A leucine in a β-strand of human T-cell lymphoma invasion and metastasis 1 variant (Tiam1) offers a binder two kinds of contact: its backbone can pair with another strand, and its side chain can pack against a hydrophobic partner. We study this site with a minibinder of 75 residues.

Target sequence: GSSGSSGEIEICPKVTQSIHIEKSDTAADTYGFSLSSVEEDGIRRLYVNSVKETGLASKKGLKAGDEILEINNRAADALNSSMLKDFLSQPSLGLLVRTYPELEEGVESGPSSG

Starting binder: GKNLNVFIIEFRMKKKNGKEKKFKFEMFSQDEEDLLSDEQLKILKEILKELGVDASEVELDKLPEKIQEVIKELQ

Backbone model:
Amino acid sequence: GSSGSSGEIEICPKVTQSIHIEKSDTAADTYGFSLSSVEEDGIRRLYVNSVKETGLASKKGLKAGDEILEINNRAADALNSSMLKDFLSQPSLGLLVRTYPELEEGVESGPSSG
Amino acid sequence: GKNLNVFIIEFRMKKKNGKEKKFKFEMFSQDEEDLLSDEQLKILKEILKELGVDASEVELDKLPEKIQEVIKELQ
């Protein structure tokens, strides 16, 4: 940006990503992540709470803090604990998430000052 | 199938204008039975902070002690 006026900043938008996970690829009996939901005045959002680094979800790129928009083609605000138990117990799982895109190769571990 | 461990909290805030807001927070895990770990409480704290929860407006004594501590830390 050499065209001229004061400070435009680059905004890194979130993207929507479909993730499909199969338990049959390993001996694991869980997908290796936890969820949280928050509901305020009837509006419910669902998030990835934690992801085991060695688990199936991590291998497929799921990250803590991702917003879960759908599980198995059902919108997050329609999901209850009974449905989650059923879906998480099945041998495969489909997720639609909203996440920040990964930076290209070369995430550098430059030292911070100090 | 493994069981799903679930933690649910609901609370109400009484605003100065007399209105009430209701919040519901749920955590779900197949792997962890202690859903009030330090990592999970940190995420709860961040969510409550974003929602503008004020400890003085919440009826704290009905909540689990760890949740009371998180809400008090929002001040």

Every structure here, and every gain, loss or neutral effect, is a computational estimate rather than a measurement.

The binder's second strand runs along the target's strand, with binder K24, E26 and F28 making backbone hydrogen bonds to target E39, S37 and L35, the leucine just described. The binder's first helix lies against target V38 and N49, while its loops reach target T30, K52 and the helix bearing L84. Substitutions are always in the binder. Each mutant is compared with the parent sequence, the best design so far, and its substitutions are carried forward only if predicted binding improves.

We begin with Q30V/L51M. Loop residue Q30 rests against target T30 and L88, while L51, in the first helix, grazes target V38 and E40. With this pair, the predicted association deteriorates sharply. The mutant has no reliable placement on the target, so we cannot trace the damage to either substitution.

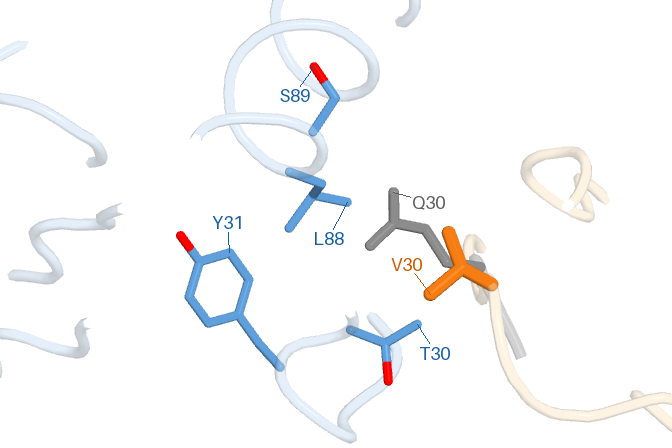
Q30V near target T30, Y31, L88 and S89, with the old side chain gray, the new one orange and target residues blue. These views use one predicted model apiece and draw its polar contacts as dashes; some don't hold up in repeat predictions, and the text doesn't count them.

M27I alters a second-strand methionine that only brushes target L35, S36 and N49. The computed binding verdict is steady. Isoleucine makes the same light contacts, which may explain the lack of effect, and the parent sequence keeps methionine.

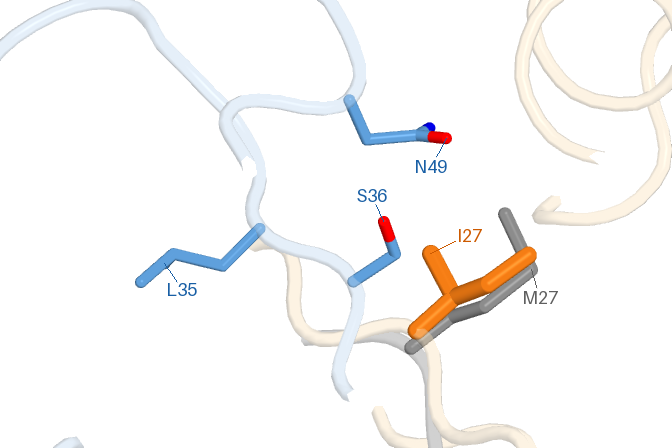
M27I beside target L35, S36 and N49.

A55P/P64F changes a loop alanine and a second-helix proline, neither in lasting contact with the target. Upon these substitutions, the complex is predicted to form more readily, and the mutant becomes the parent sequence. The new residues also stay off the target. Elsewhere, binder K15 replaces K21 in a salt bridge to target E40, binder Q40 hydrogen-bonds to the backbone of target N49, and binder I43 reaches target G65, while binder D31 loses packing. The effect is probably indirect, through the binder's own shape, and neither substitution can be credited alone.

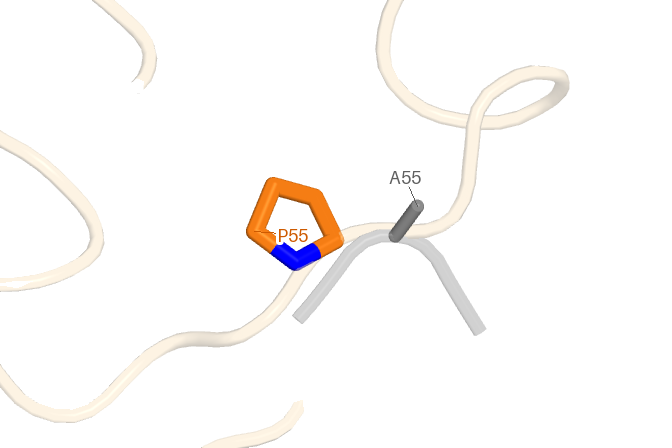
A55P, with the old binder laid onto the new pose and no target residue close enough to draw.

V6N puts an amide in place of a first-strand valine that lightly touches target S81. Binding after V6N is expected to be about the same. The asparagine has no persistent target contact, suggesting that the original touch contributes little.

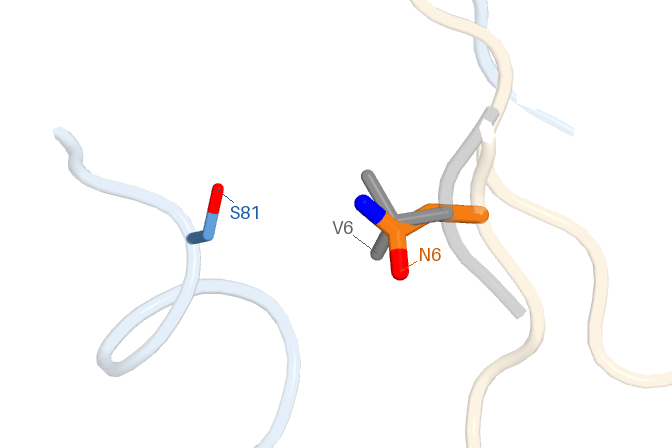
V6N near target S81.

K15Y/E50D changes both the first-strand lysine paired with target E40 and the first-helix glutamate paired with target R45. With these substitutions, the modelled association weakens greatly. Y15 leaves the target, binder K21 returns to target E40, and D50 pairs with target K14. The helix also loses its recently gained contacts with target N49 and G65. Rearranged charge pairs may unseat it, though we cannot divide the blame.

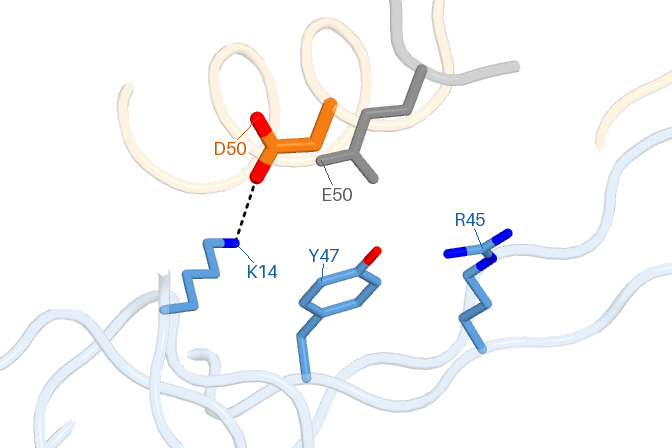
E50D among target K14, R45 and Y47.

M27P replaces a methionine that, in the current parent sequence, lies against target N49. The predicted verdict on binding is much worse, and no dependable pose emerges. Proline lacks a backbone NH and restricts backbone angles, so it likely distorts the strand that pairs with the target.

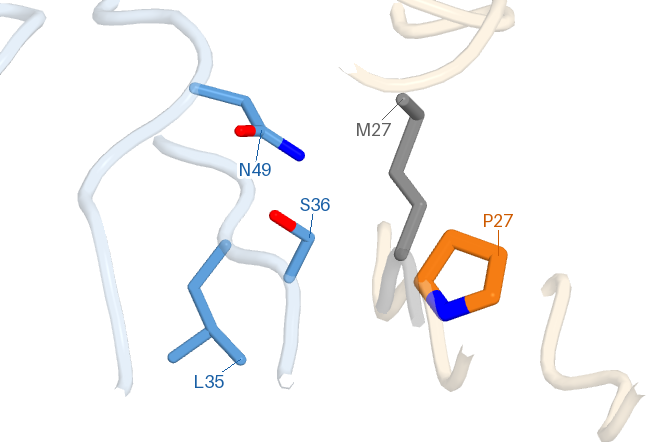
M27P beside target L35, S36 and N49.

Q30E/I43F involves the loop glutamine on target T30 and L88 and a first-helix isoleucine on target A64 and G65. Upon this change, the complex is expected to form less readily. E30 leaves target L88 but hydrogen-bonds to the backbone of target Y31 and G32. F43 trades target A64 for Y47 and N49, and binder Q40 loses its hydrogen bond to N49. New contacts, it seems, need not repay the ones they displace.

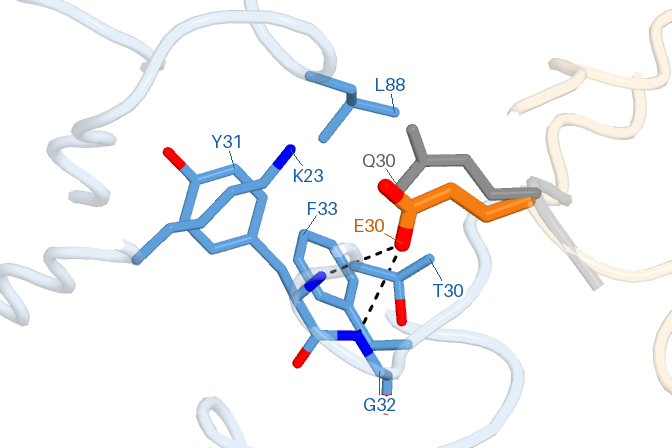
Q30E with nearby target residues, including T30, Y31, G32 and L88.

L4M/Q40R alters a loop leucine nestled against target L84 and K85, together with the helix glutamine bonded to target N49. Predicted binding after this pair is far weaker. Without a trustworthy pose, there are no contacts to tell us which substitution is responsible.

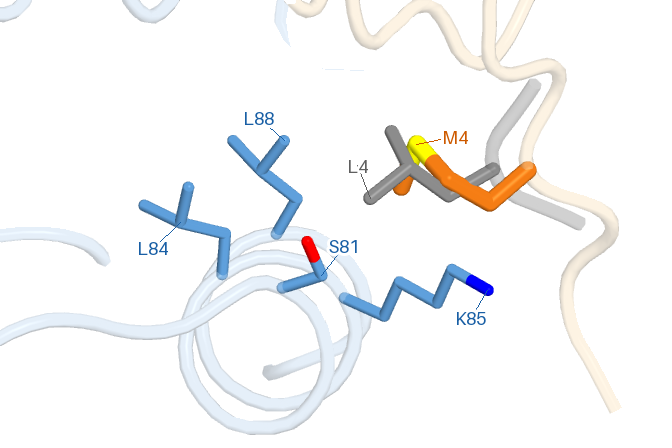
L4M, from the L4M/Q40R mutant, near target S81, L84, K85 and L88.

L4M alone isolates the leucine on target L84 and K85. With L4M, the computed association deteriorates severely. Methionine keeps target K85 but moves from L84 to L88. Binder Q40 and I43 lose contacts, although binder F25 and D31 gain some. Leucine's branched shape probably fits this helix surface better than a flexible chain, and this substitution could by itself account for the preceding result.

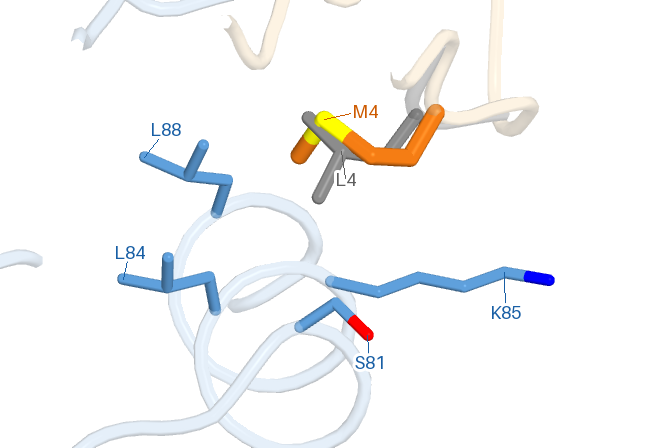
L4M alone, near target S81, L84, K85 and L88.

E26V replaces a second-strand glutamate that hydrogen-bonds to target S37 and forms a salt bridge with target R44. The modelled binding verdict is worse. Valine preserves only the backbone pairing with S37. The cost may come from the lost polar contacts, from placing a branched, nonpolar group beside polar residues, or from both.

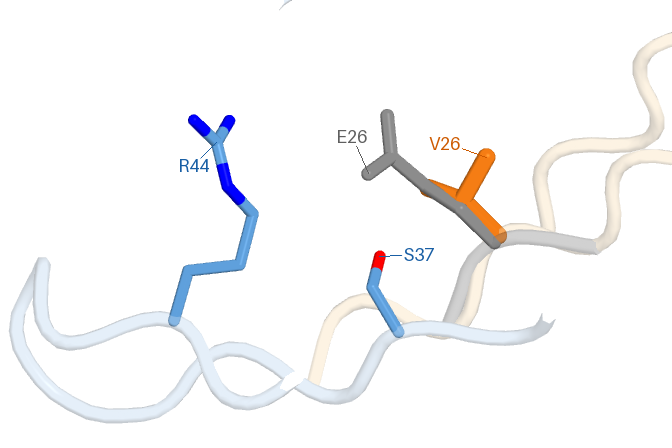
E26V opposite target S37 and R44.

K2E/E26A changes the same glutamate and reverses the charge of a loop lysine lying on target D29 and T30. Upon these substitutions, the complex is predicted to form about as readily, so the parent sequence stands. E2 moves to target S89, and A26, like valine, retains only backbone pairing. The salt bridge to target R44 is thus dispensable in this mutant: either alanine is better tolerated than valine, or K2E compensates.

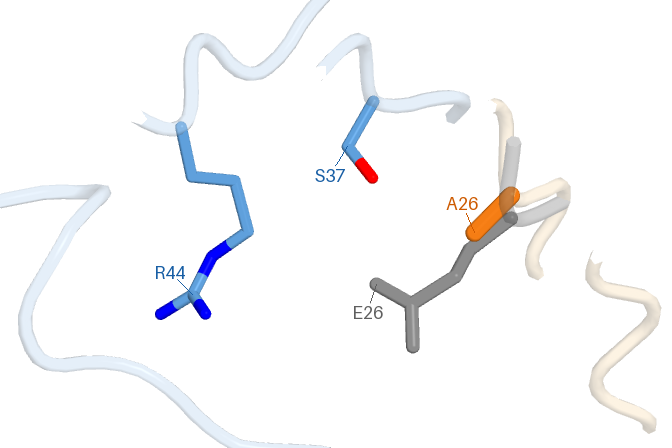
E26A opposite target S37 and R44.

M27I now enters the A55P/P64F background, where the methionine contacts target N49. Binding after M27I is predicted to be stronger, and this mutant becomes the parent sequence. Isoleucine merely skims target L35, S36 and N49, while binder F25 gains packing against target V38 and binder D31 loses its salt bridge to target K52. A β-branched residue may steady the strand, but the earlier neutral result suggests that any such benefit depends on the background.

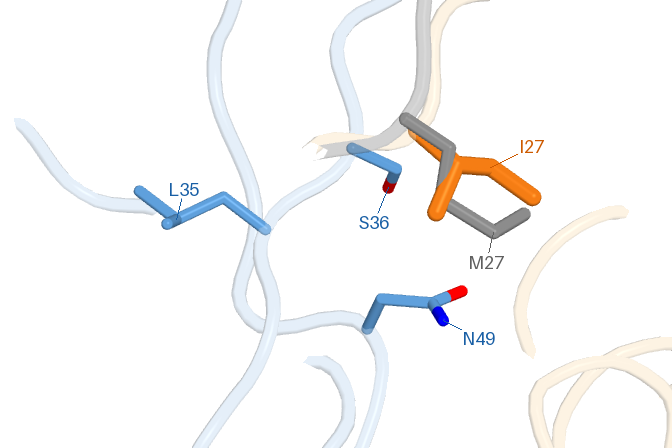
M27I in the A55P/P64F background, beside target L35, S36 and N49.

F28Y/I47K changes the strand phenylalanine on target L35 and L84 and the first-helix isoleucine on target V38 and Y47. With this pair, the predicted association falls off steeply. Y28 keeps its packing and adds a hydrogen bond to target R44, but K47 makes no lasting contact and the binder shifts. Lost hydrophobic packing at binder position 47 is a plausible cause, although the added hydroxyl may also matter.

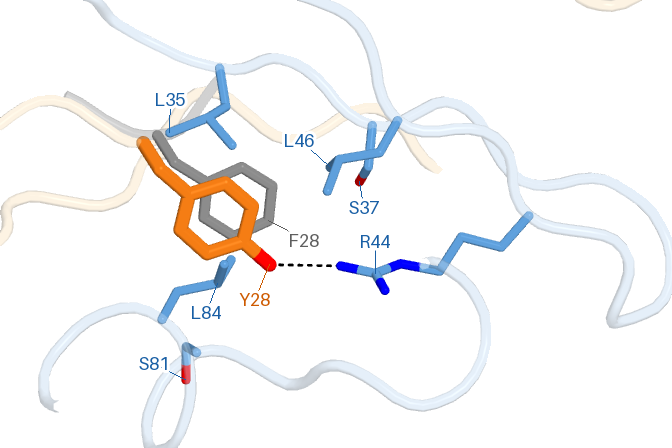
F28Y among target L35, S37, R44, L46, S81 and L84.

E39I/E50N removes two negative charges from the binder's first helix, where E39 just reaches target A64 and E50 now pairs with target K14. The computed verdict is much worse binding, with no credible pose. Losing attraction to the target's lysine could contribute, but the cause remains unresolved.

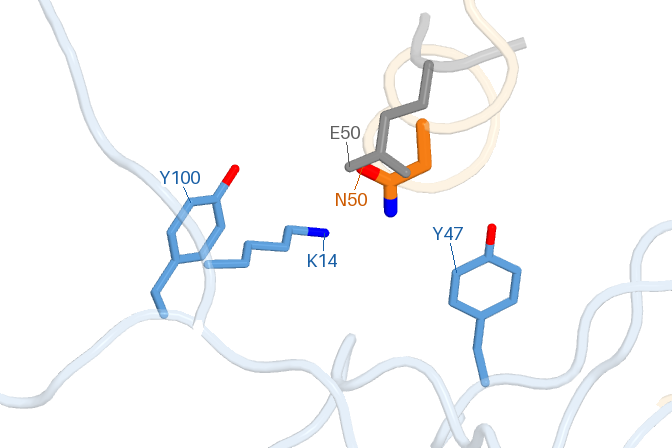
E50N, with the mutant laid onto the earlier design's pose, near target K14, Y47 and Y100.

F25Y adds a hydroxyl to the second-strand ring lying over target S36 and V38. Upon F25Y, the modelled complex forms more readily, and tyrosine joins the parent sequence. The ring keeps the same partners, so the contacts do not explain the gain. Perhaps a ring with a polar tip suits a surface that is part serine and part valine.

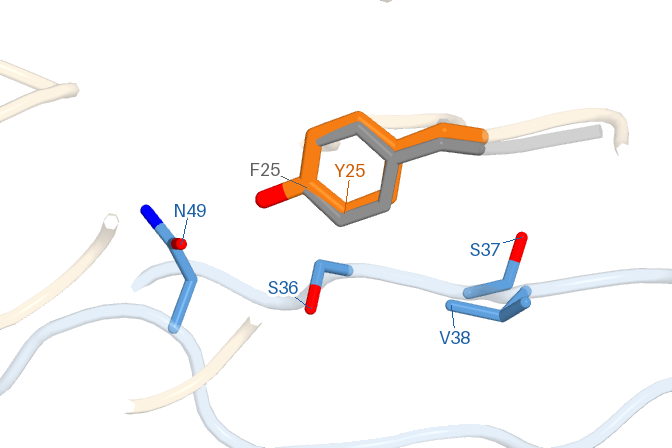
F25Y near target S36, S37, V38 and N49.

K24F/I47Y alters the strand lysine whose backbone pairs with target E39 and the isoleucine on target V38 and Y47. Binding after these substitutions is expected to be far weaker. F24 maintains the backbone bond, but the new tyrosine finds no stable contact. The binder shifts, separating its K15 from target E40 and breaking the hydrogen bond from its L35 to target N49. Suspicion again falls on binder position 47.

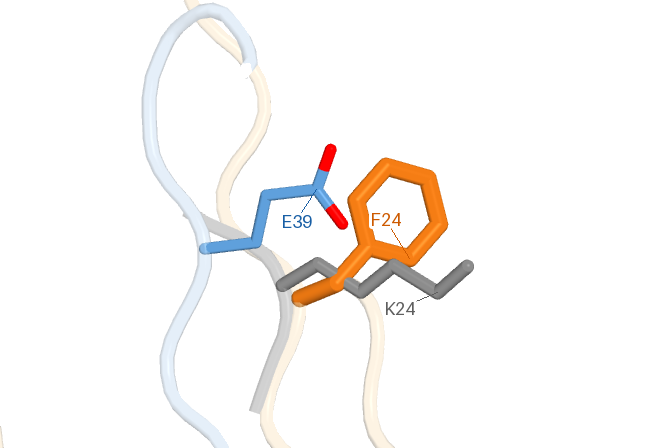
K24F beside target E39.

V6T/I47W replaces the valine at the edge of target S81 and that same isoleucine on target V38 and Y47. With this pair, the computed association deteriorates greatly. T6 still grazes S81, whereas W47 disengages and the binder shifts with the same losses as in the preceding mutant. Since V6N is tolerated, tryptophan's bulk is the likelier problem.

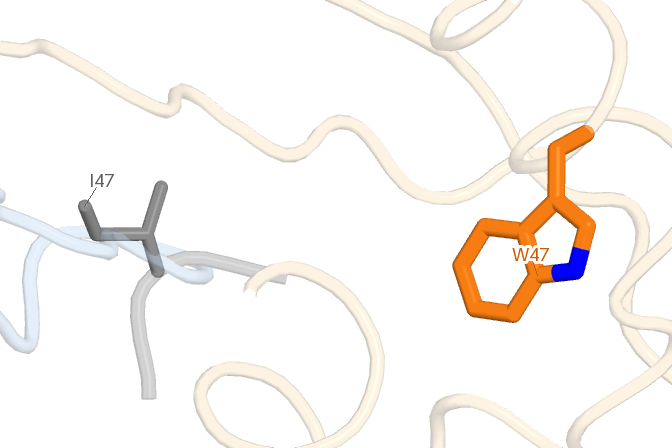
I47W, with the old binder laid onto the new pose and no target residue near enough to show.

R12K/I47K combines a conservative first-strand change, away from the target, with replacement of the isoleucine on target V38 and Y47. The predicted binding verdict is far worse. Neither lysine holds onto the target, and the pose shifts again. No mutant isolates binder position 47, but similar losses with different companion substitutions strongly suggest that isoleucine helps seat the helix.

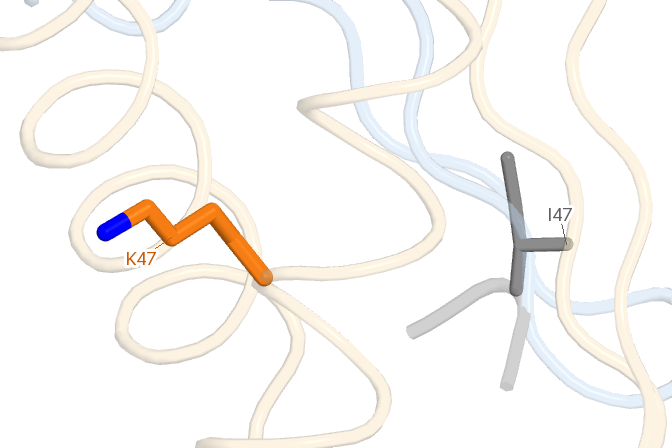
I47K, with the old binder laid onto the new pose and no target residue within drawing range.

I43E puts a charge where the helix isoleucine covers target A64 and G65. Upon I43E, the complex is predicted to form far less readily. Glutamate makes no lasting contact, the binder moves, and binder L35 and Q40 lose their hydrogen bonds to target N49. An alanine and a glycine probably offer too little to repay stripping water from a carboxylate.

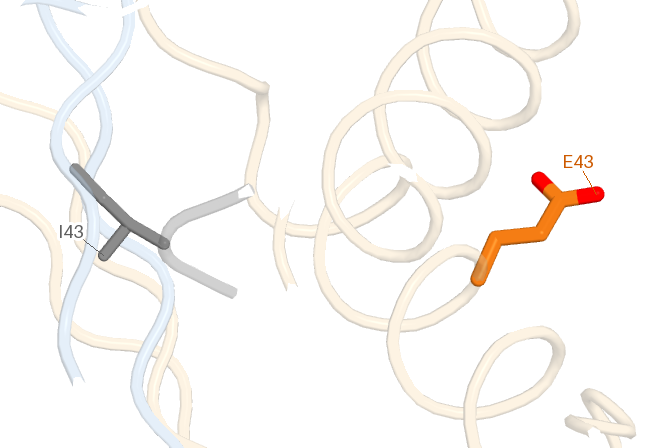
I43E, with the old binder laid onto the new pose and no target residue close enough to appear.

The best design overall is F25Y/M27I/A55P/P64F, which is predicted to bind far better than the starting binder and has a confidently modelled interface.

Final binder: GKNLNVFIIEFRMKKKNGKEKKFKYEIFSQDEEDLLSDEQLKILKEILKELGVDPSEVELDKLFEKIQEVIKELQ

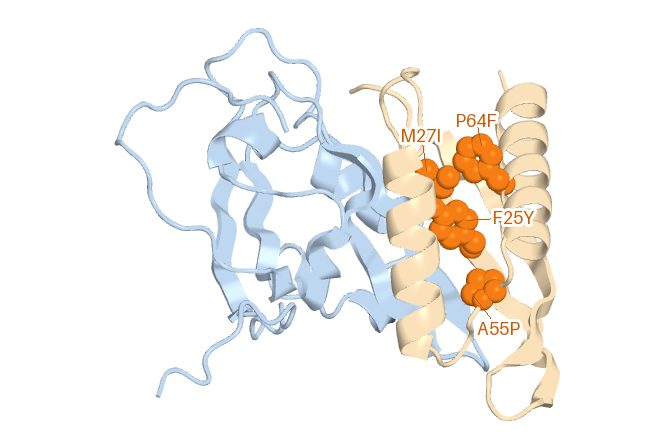
The final complex, with the target pale blue, the binder pale orange and side chains that differ from the start as orange spheres.

For this target, the predictions favor a binder strand whose positions 24, 26 and 28 pair with the backbone of target E39, S37 and L35. Along it they prefer tyrosine at 25, over target S36 and V38, and isoleucine at 27, at least when A55P/P64F is present outside the interface. The best design also keeps phenylalanine at 28, against target L35 and L84, and glutamate at 26, facing target R44, although alanine serves there alongside K2E.

Around the strand, the predictions favor branched aliphatic side chains: leucine at 4 against target L84 and K85, isoleucine at 43 over target A64 and G65, and isoleucine at 47 against target V38 and Y47. Polar partners complete the interface, with binder K15, Q40 and E50 meeting target E40, N49 and K14, though none is tested alone. The changes to avoid are proline in the pairing strand, methionine at 4, valine at 26, a negative charge at 43 and, most likely, lysine or a large aromatic ring at 47.